Substitutions in a minibinder against an Azospirillum STAS/SEC14 domain-containing protein

Target, the STAS/SEC14 domain-containing protein: MTTAYLVEIKDWGLHVRLQGSLSIDQRDDVARQVEVQCANLGNRGTPWSSLIEFDRFEIADFRPEIVVALMKLARRCGQLRCAVVMTDWHWASVMADAMIAADINDQARIFVQAAGDAADALEEDPAGGMPTDRLARMDSAMAWVLHGGVVPMVSKAA

Starting binder: SKLEELAEEFQAKKKKLAEKAKEGGFDEEIKEEFRKLFRTSFKKFEEEAKKEEPVVIQFDIMP

The predicted pose of the binder on its target:
Amino acid sequence: MTTAYLVEIKDWGLHVRLQGSLSIDQRDDVARQVEVQCANLGNRGTPWSSLIEFDRFEIADFRPEIVVALMKLARRCGQLRCAVVMTDWHWASVMADAMIAADINDQARIFVQAAGDAADALEEDPAGGMPTDRLARMDSAMAWVLHGGVVPMVSKAA
Amino acid sequence: SKLEELAEEFQAKKKKLAEKAKEGGFDEEIKEEFRKLFRTSFKKFEEEAKKEEPVVIQFDIMP
Repeated sequence: MTTAYLVEIKDWGLHVRLQGSLSIDQRDDVARQVEVQCANLGNRGTPWSSLIEFDRFEIADFRPEIVVALMKLARRCGQLRCAVVMTDWHWASVMADAMIAADINDQARIFVQAAGDAADALEEDPAGGMPTDRLARMDSAMAWVLHGGVVPMVSKAA
Repeated sequence: SKLEELAEEFQAKKKKLAEKAKEGGFDEEIKEEFRKLFRTSFKKFEEEAKKEEPVVIQFDIMP
């Protein structure tokens, strides 16, 4: 499985995509990039939102305090809503704990793309360094990012 | 479906905790009750989701 990560600024806010197993250096690089971009977004002076995608995510030295600190920073910098998209229920639980600890539970949602026996049709990405779009920017997560609102808790994957 | 039944059950439990939080505040005791609710419910969802077609399940951390 190819490891890839990308931290981008979008017109609506922050887009983070993490795929595969991150090394300690990659973890630190992602954290640093997120910190920088939260500051840049904060300098705009208008609210913004986040879409954070974890695709088959693993990490050797997970530090929940780093995640909590980044979540608190994002809120201080003007984050309005946060959508976290995951494929792994363990990491979903970890993120829920972090959201509660960071006091961003009022603006955050977790979206789990749950696979049945015919798991999501995952395609290997042969190009190193760049995450694939295999999660396809789940419609419900993007709707939360852009508009907020209420949708059914269980829905078909797009 | 079982996932929809679990979702209804989860939402009912979450609503009761949210009402308790409105009365007494979102203190550490209430936070721990929410953490436990999420942890136990996610395990049930994981087990049932393996049996169904691909779906998206979304969770408000607190309404």

Nothing was measured experimentally; all structures and binding effects were computational predictions.

(1) In the model, Pro54Asn + Met62Ser appeared to leave the binder better at binding the target. Binder Asn54 kept the backbone hydrogen bond to target Ala157, whereas Ser62 gave up methionine's contacts with target Asn105. Elsewhere, binder Leu3 met target Val154 and binder Glu52 formed a salt bridge with target Lys156, so the benefit may have been indirect. This mutant became the current lead.

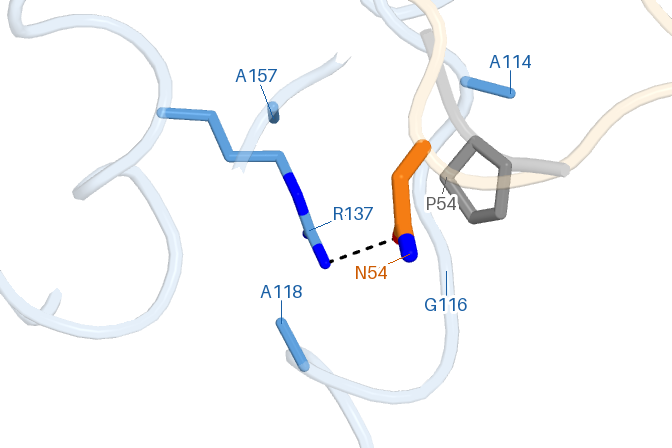
Binder Pro54Asn with target Ala114, Arg137 and Ala157, showing the old side chain in gray, the new one in orange and target residues in blue. Each close-up shows one of several predicted models, with close polar atoms joined by dashes; a bond that most other predictions lack is treated as absent in the text.

(2) The Lys31Ala + Ala49Phe change did not appreciably alter predicted affinity. Binder Ala31 lost the salt bridge to target Asp103, while Phe49 settled against target Trp89, Val112 and Gln113. The loss and gain may have cancelled, and neither substitution was kept.

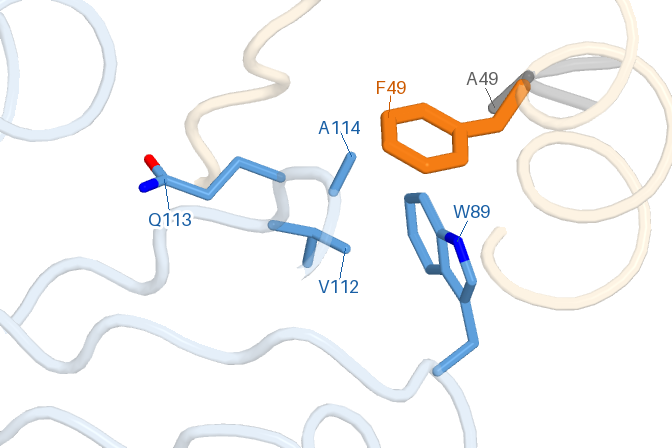
Binder Ala49Phe with target Trp89, Val112 and Gln113.

(3) The prediction for Arg35Phe + Glu46Ile + Asn54Trp was a large setback. In the current lead, binder Arg35 lay against target Asp97 and Ile100, Glu46 against target Trp89, and Asn54 bonded to the target backbone. The mutant could not be placed reliably, leaving the cause unresolved.

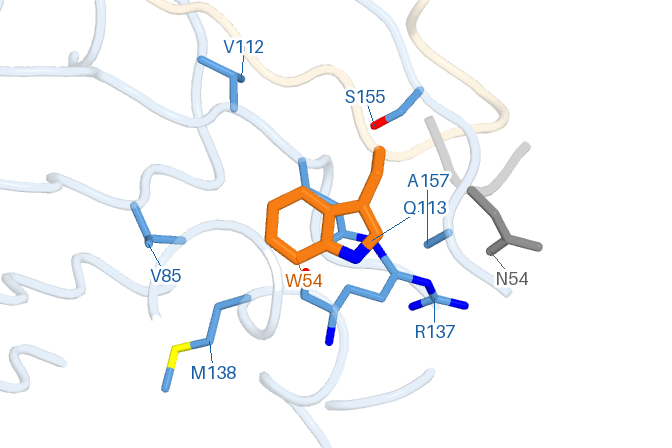
Binder Asn54Trp, overlaid on the current lead's pose, with target Gln113, Arg137 and Ala157.

(4) Swapping in Glu53Trp + Ile61Phe gave a weaker predicted binder. Binder Trp53 found no lasting partner. Phe61 kept target Met99 and Ile110 and exchanged target Ile104 for Ala96 and Asn105. The contacts did not explain the decline, although a rigid ring might fit this site poorly.

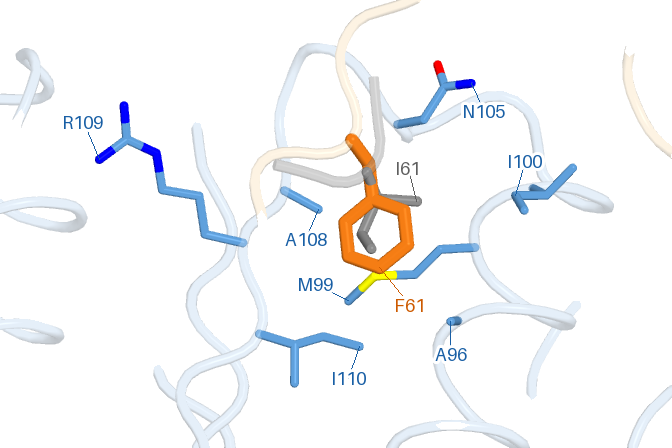
Binder Ile61Phe with target Ala96, Met99, Asn105 and Ile110.

(5) As modelled, Phe10Tyr + Phe26Val + Ile57Leu + Phe59Ile left the binder worse at binding. In the binder's strand, Leu57 and Ile59 retained their backbone hydrogen bonds and contact with target Trp89, but both lost target Met153. Altered branching and removal of a ring may have loosened this hydrophobic cluster, although neither was tested alone.

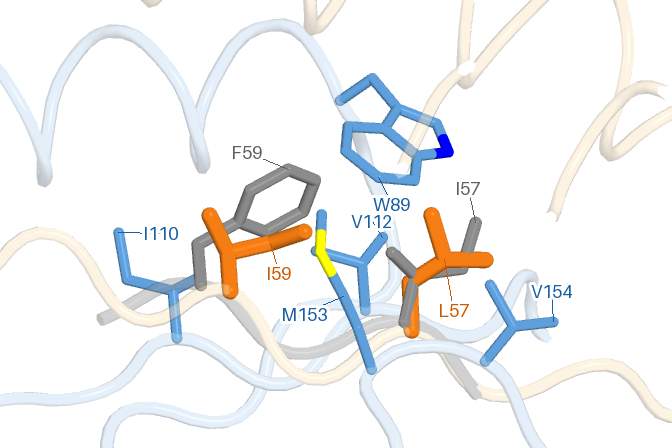
Binder Ile57Leu + Phe59Ile with target Trp89, Val112 and Met153.

(6) The Phe38Tyr + Glu52Tyr + Val55Pro + Gln58Glu change decreased computed affinity. Binder Glu58 formed a salt bridge with target Arg109 but no longer packed against target Val151 or Met153. Tyr52 lost the salt bridge to target Lys156, while Tyr38 kept its neighbours. New charge pairing apparently failed to offset the combined losses.

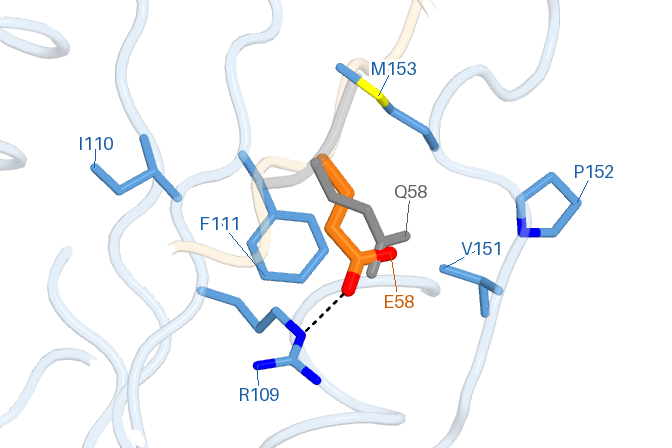
Binder Gln58Glu with target Arg109, Phe111 and Val151.

(7) For Ser1Asp + Glu4Asp + Val55Pro, the predicted result was an improvement. Binder Asp1 formed a salt bridge with target Lys156, where serine had made no stable contact, while Asp4 and Pro55 only grazed the target. Binder Asn54 shifted its hydrogen bonding from target Ala157 to Gln113 and Ala114. The added charge pair or a proline-stiffened loop may have helped. This mutant became the current lead.

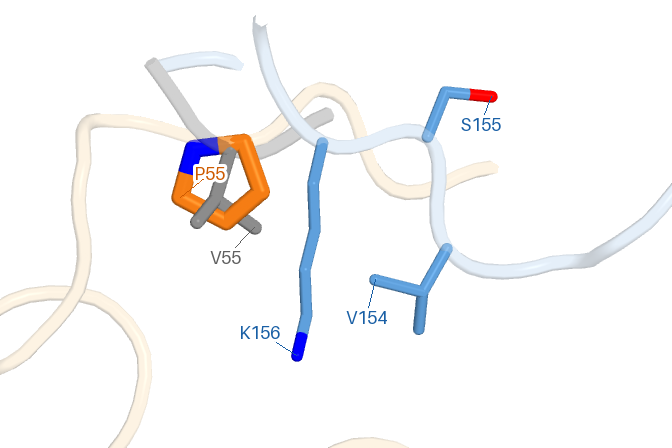
Binder Val55Pro with target Val154, Ser155 and Lys156.

(8) Introducing Leu3Trp + Phe45Trp + Pro55Trp + Phe59Tyr was predicted to make a much weaker binder. Each tryptophan gained contacts, but binder Tyr59 lost target Val112, and Asn54 lost its hydrogen bonds to target Gln113 and Ala114. Extra bulk, or a hydroxyl in nonpolar surroundings, may have disturbed the fit around target Trp89 and Met153.

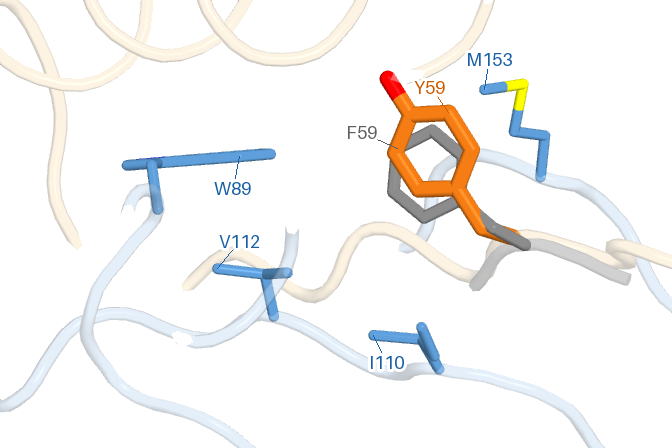
Binder Phe59Tyr with target Trp89, Ile110, Val112 and Met153.

(9) In the model, Asp4Leu + Pro55Val + Gln58Ala appeared to worsen binding. Binder Leu4 gained target Val154, but Ala58 retained only target Phe111 and the backbone bond to Met153. With proline gone, binder Asn54 returned to target Ala157. An underfilled site at position 58 and the rearranged loop were both plausible causes.

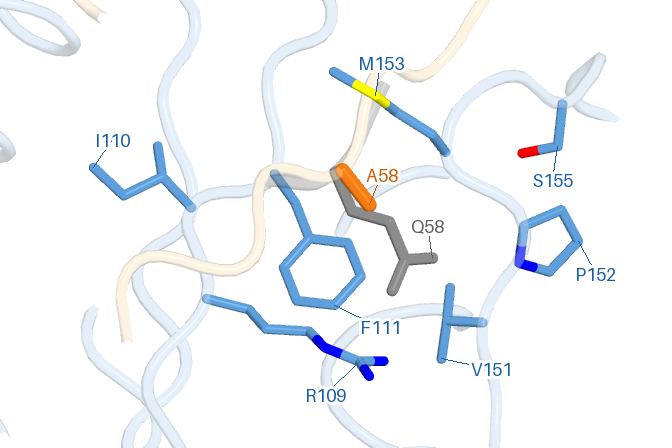
Binder Gln58Ala with target Arg109, Phe111, Val151 and Met153.

(10) The Leu3Phe + Asp4Ala + Lys31Gly + Phe45Tyr change sharply decreased predicted affinity. No dependable complex emerged. Glycine removed the side chain that had paired with target Asp103 and may have destabilized the binder's second helix, while Tyr45 added a hydroxyl to a ring that had rested on target Trp89 and Met153.

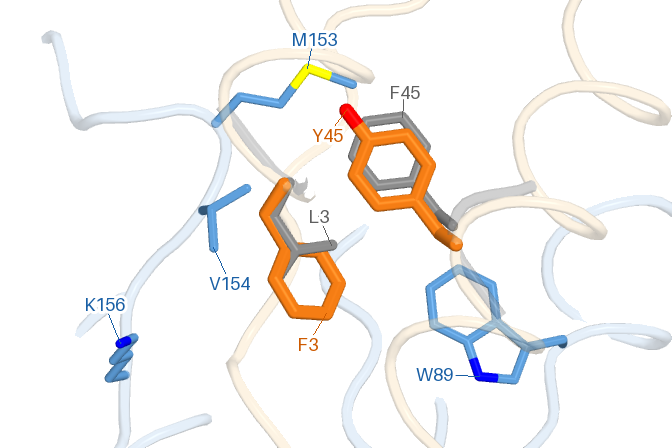
Binder Leu3Phe + Phe45Tyr with target Trp89, Met153, Val154 and Lys156.

(11) Ala7Phe + Phe10Val + Phe45Ile + Ile61Glu amounted to a major computed setback. Binder positions 7, 10 and 45 had all touched target Met153, and Ile61 had lain against target Met99 and Ile110. Reshaping the first cluster and placing a charge in the second could each have been costly, but the mutant's binding mode was too uncertain to tell.

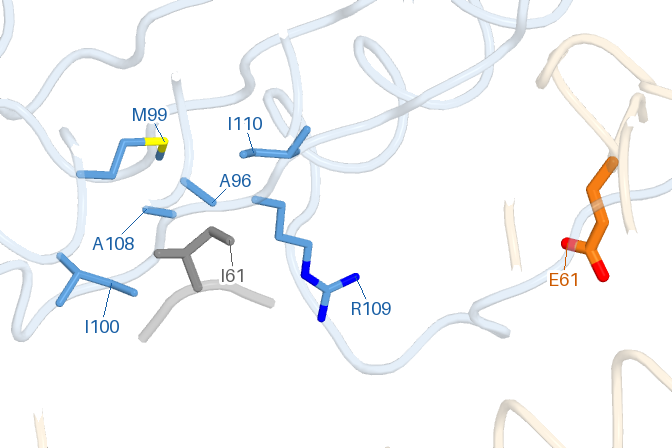
Binder Ile61Glu, overlaid on the current lead's pose, with target Met99, Ala108 and Ile110.

(12) Swapping in Phe42Trp + Val56His left a far weaker binder in the calculation. Binder Trp42 lost target Ala96, and His56 lost target Phe111, Gln113 and Ala136 while keeping Arg137 and its backbone bond. Polar histidine may have suited this site less well than an aliphatic residue, though the larger ring at position 42 could also have contributed.

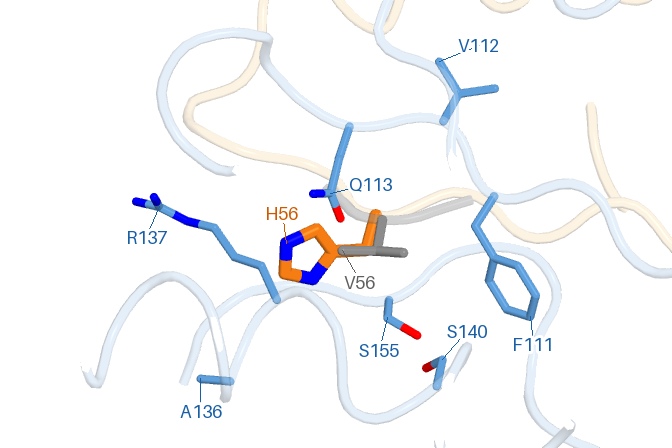
Binder Val56His with target Phe111, Gln113, Ala136 and Arg137.

(13) As modelled, Glu52Tyr + Val56Leu + Gln58Val + Ile61Met made the binder better at binding. Binder Tyr52 leaned on target Lys156, and Leu56 retained target Phe111. Val58 gave up glutamine's side-chain hydrogen bonds but, unlike glutamate or alanine, kept target Val151, suggesting that nonpolar packing mattered more there. Flexible Met61 reached target Ala96 and Asn105, and binder Asp60 paired with target Arg109. All four substitutions entered the current lead, their separate contributions unknown.

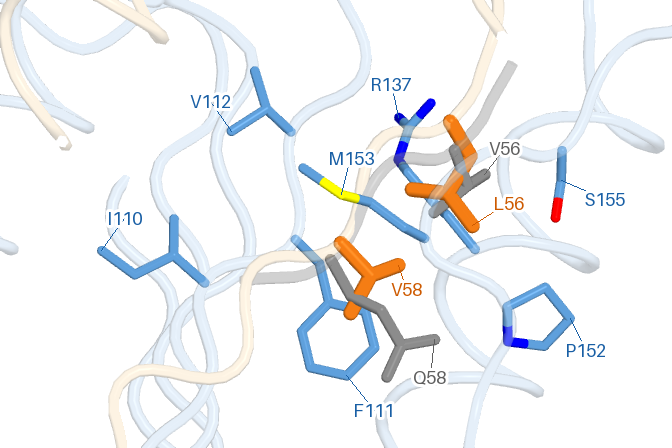
Binder Val56Leu + Gln58Val with target Phe111, Arg137 and Met153.

(14) The Arg39Lys + Phe45Ala + Asn54Asp + Asp60Tyr change greatly reduced expected affinity. Binder Ala45 no longer reached target Met153, Asp54 lost the hydrogen bonds to target Gln113 and Ala114, and Tyr60 replaced the salt bridge to target Arg109 with simple packing. Any of these losses could have mattered.

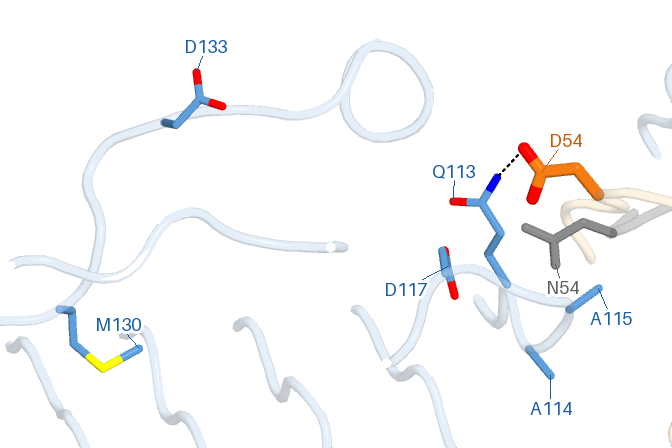
Binder Asn54Asp with target Gln113, Ala114 and Ala115.

(15) The prediction for Leu3Tyr + Phe42Ser + Glu46Val + Val58Tyr was a severe setback. Serine removed the binder ring that had covered target Trp89, Ala92, Ser93 and Ala96, and Tyr58 may have crowded target Phe111 and Val151. Without a trustworthy bound structure, both explanations remained tentative.

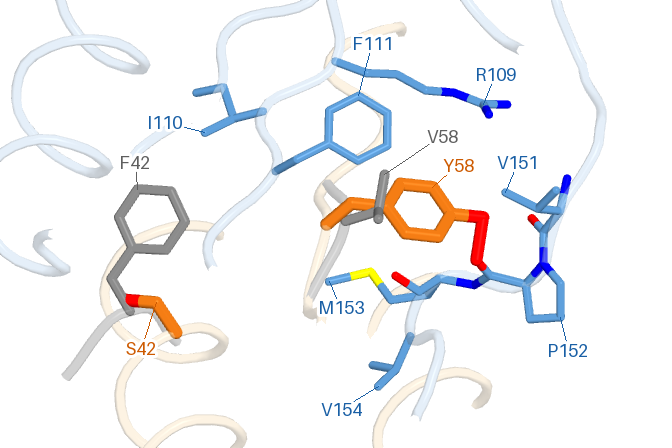
Binder Phe42Ser + Val58Tyr with target Arg109, Phe111 and Val151.

(16) Introducing Gln11Leu + Phe26Tyr gave a binder predicted to be about as good as the current lead. Binder Leu11 touched target Met153 as glutamine had, and Tyr26 traded packing against target Asn105 for a hydrogen bond, apparently an even exchange. Neither substitution was retained.

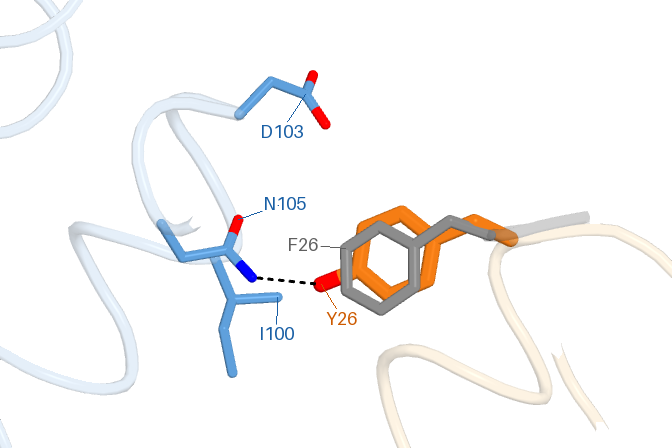
Binder Phe26Tyr with target Ile100, Asp103 and Asn105.

(17) In the model, Gln11Leu + Phe26Tyr + Leu37Phe appeared to leave binding no better or worse. Binder Leu11 and Tyr26 behaved as before, and Phe37, like leucine, made no persistent target contact, consistent with its lack of effect. The current lead was unchanged.

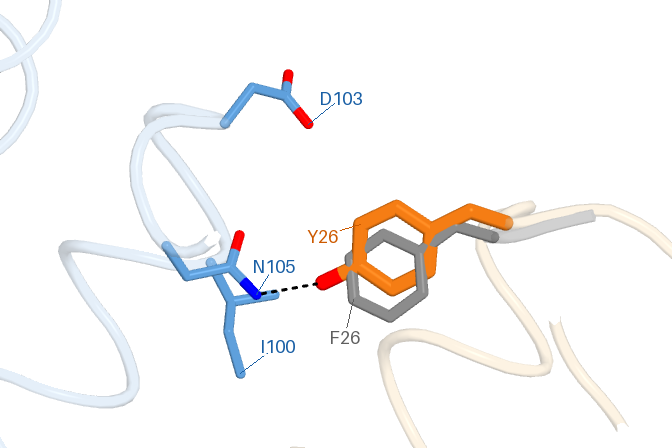
Binder Phe26Tyr in this mutant, with target Ile100, Asp103 and Asn105.

The best design was mutant 13, which also carried the substitutions of mutants 1 and 7. Its interface was modelled with confidence, and it was predicted to bind far better than the starting design.

Final binder: DKLDELAEEFQAKKKKLAEKAKEGGFDEEIKEEFRKLFRTSFKKFEEEAKKYENPLIVFDMSP

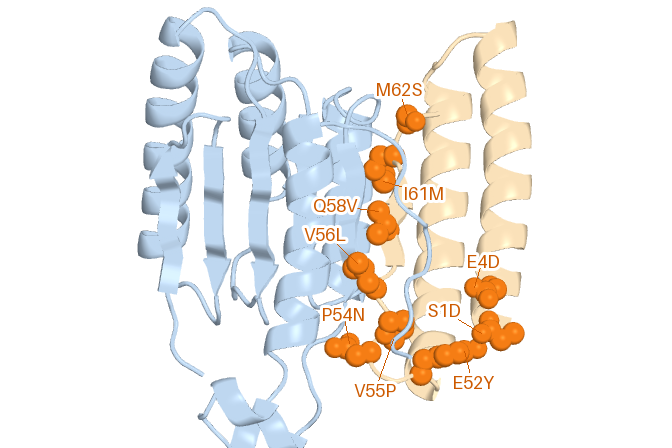
The final complex, with the target in pale blue, the binder in pale orange and side chains differing from the start as orange spheres.

Overall, the predictions favored a binder whose residues 56–61 formed backbone hydrogen bonds with target Ala108, Ile110 and Val112 on one side and Met153 and Ser155 on the other. The preferred side chains were mostly nonpolar: binder Leu56 and Val58 against target Phe111, Met61 against target Met99 and Ile110, and Phe45, Ile57 and Phe59 around target Trp89 and Met153, with binder Phe42 covering the target helix at Trp89. Polar contacts bordered this core, joining binder Asp1 and Asp4 to target Lys156, Lys31 to target Asp103, Asp60 to target Arg109, and Asn54, beside Pro55, to target Gln113 and Ala114.

Disfavored mutants replaced the binder's core phenylalanines or carried histidine at 56, alanine, glutamate or tyrosine at 58, or phenylalanine or glutamate at 61. Because these substitutions came in combinations, each preference was an inference, but preserving the hydrophobic fit generally served predicted binding better than adding bulk.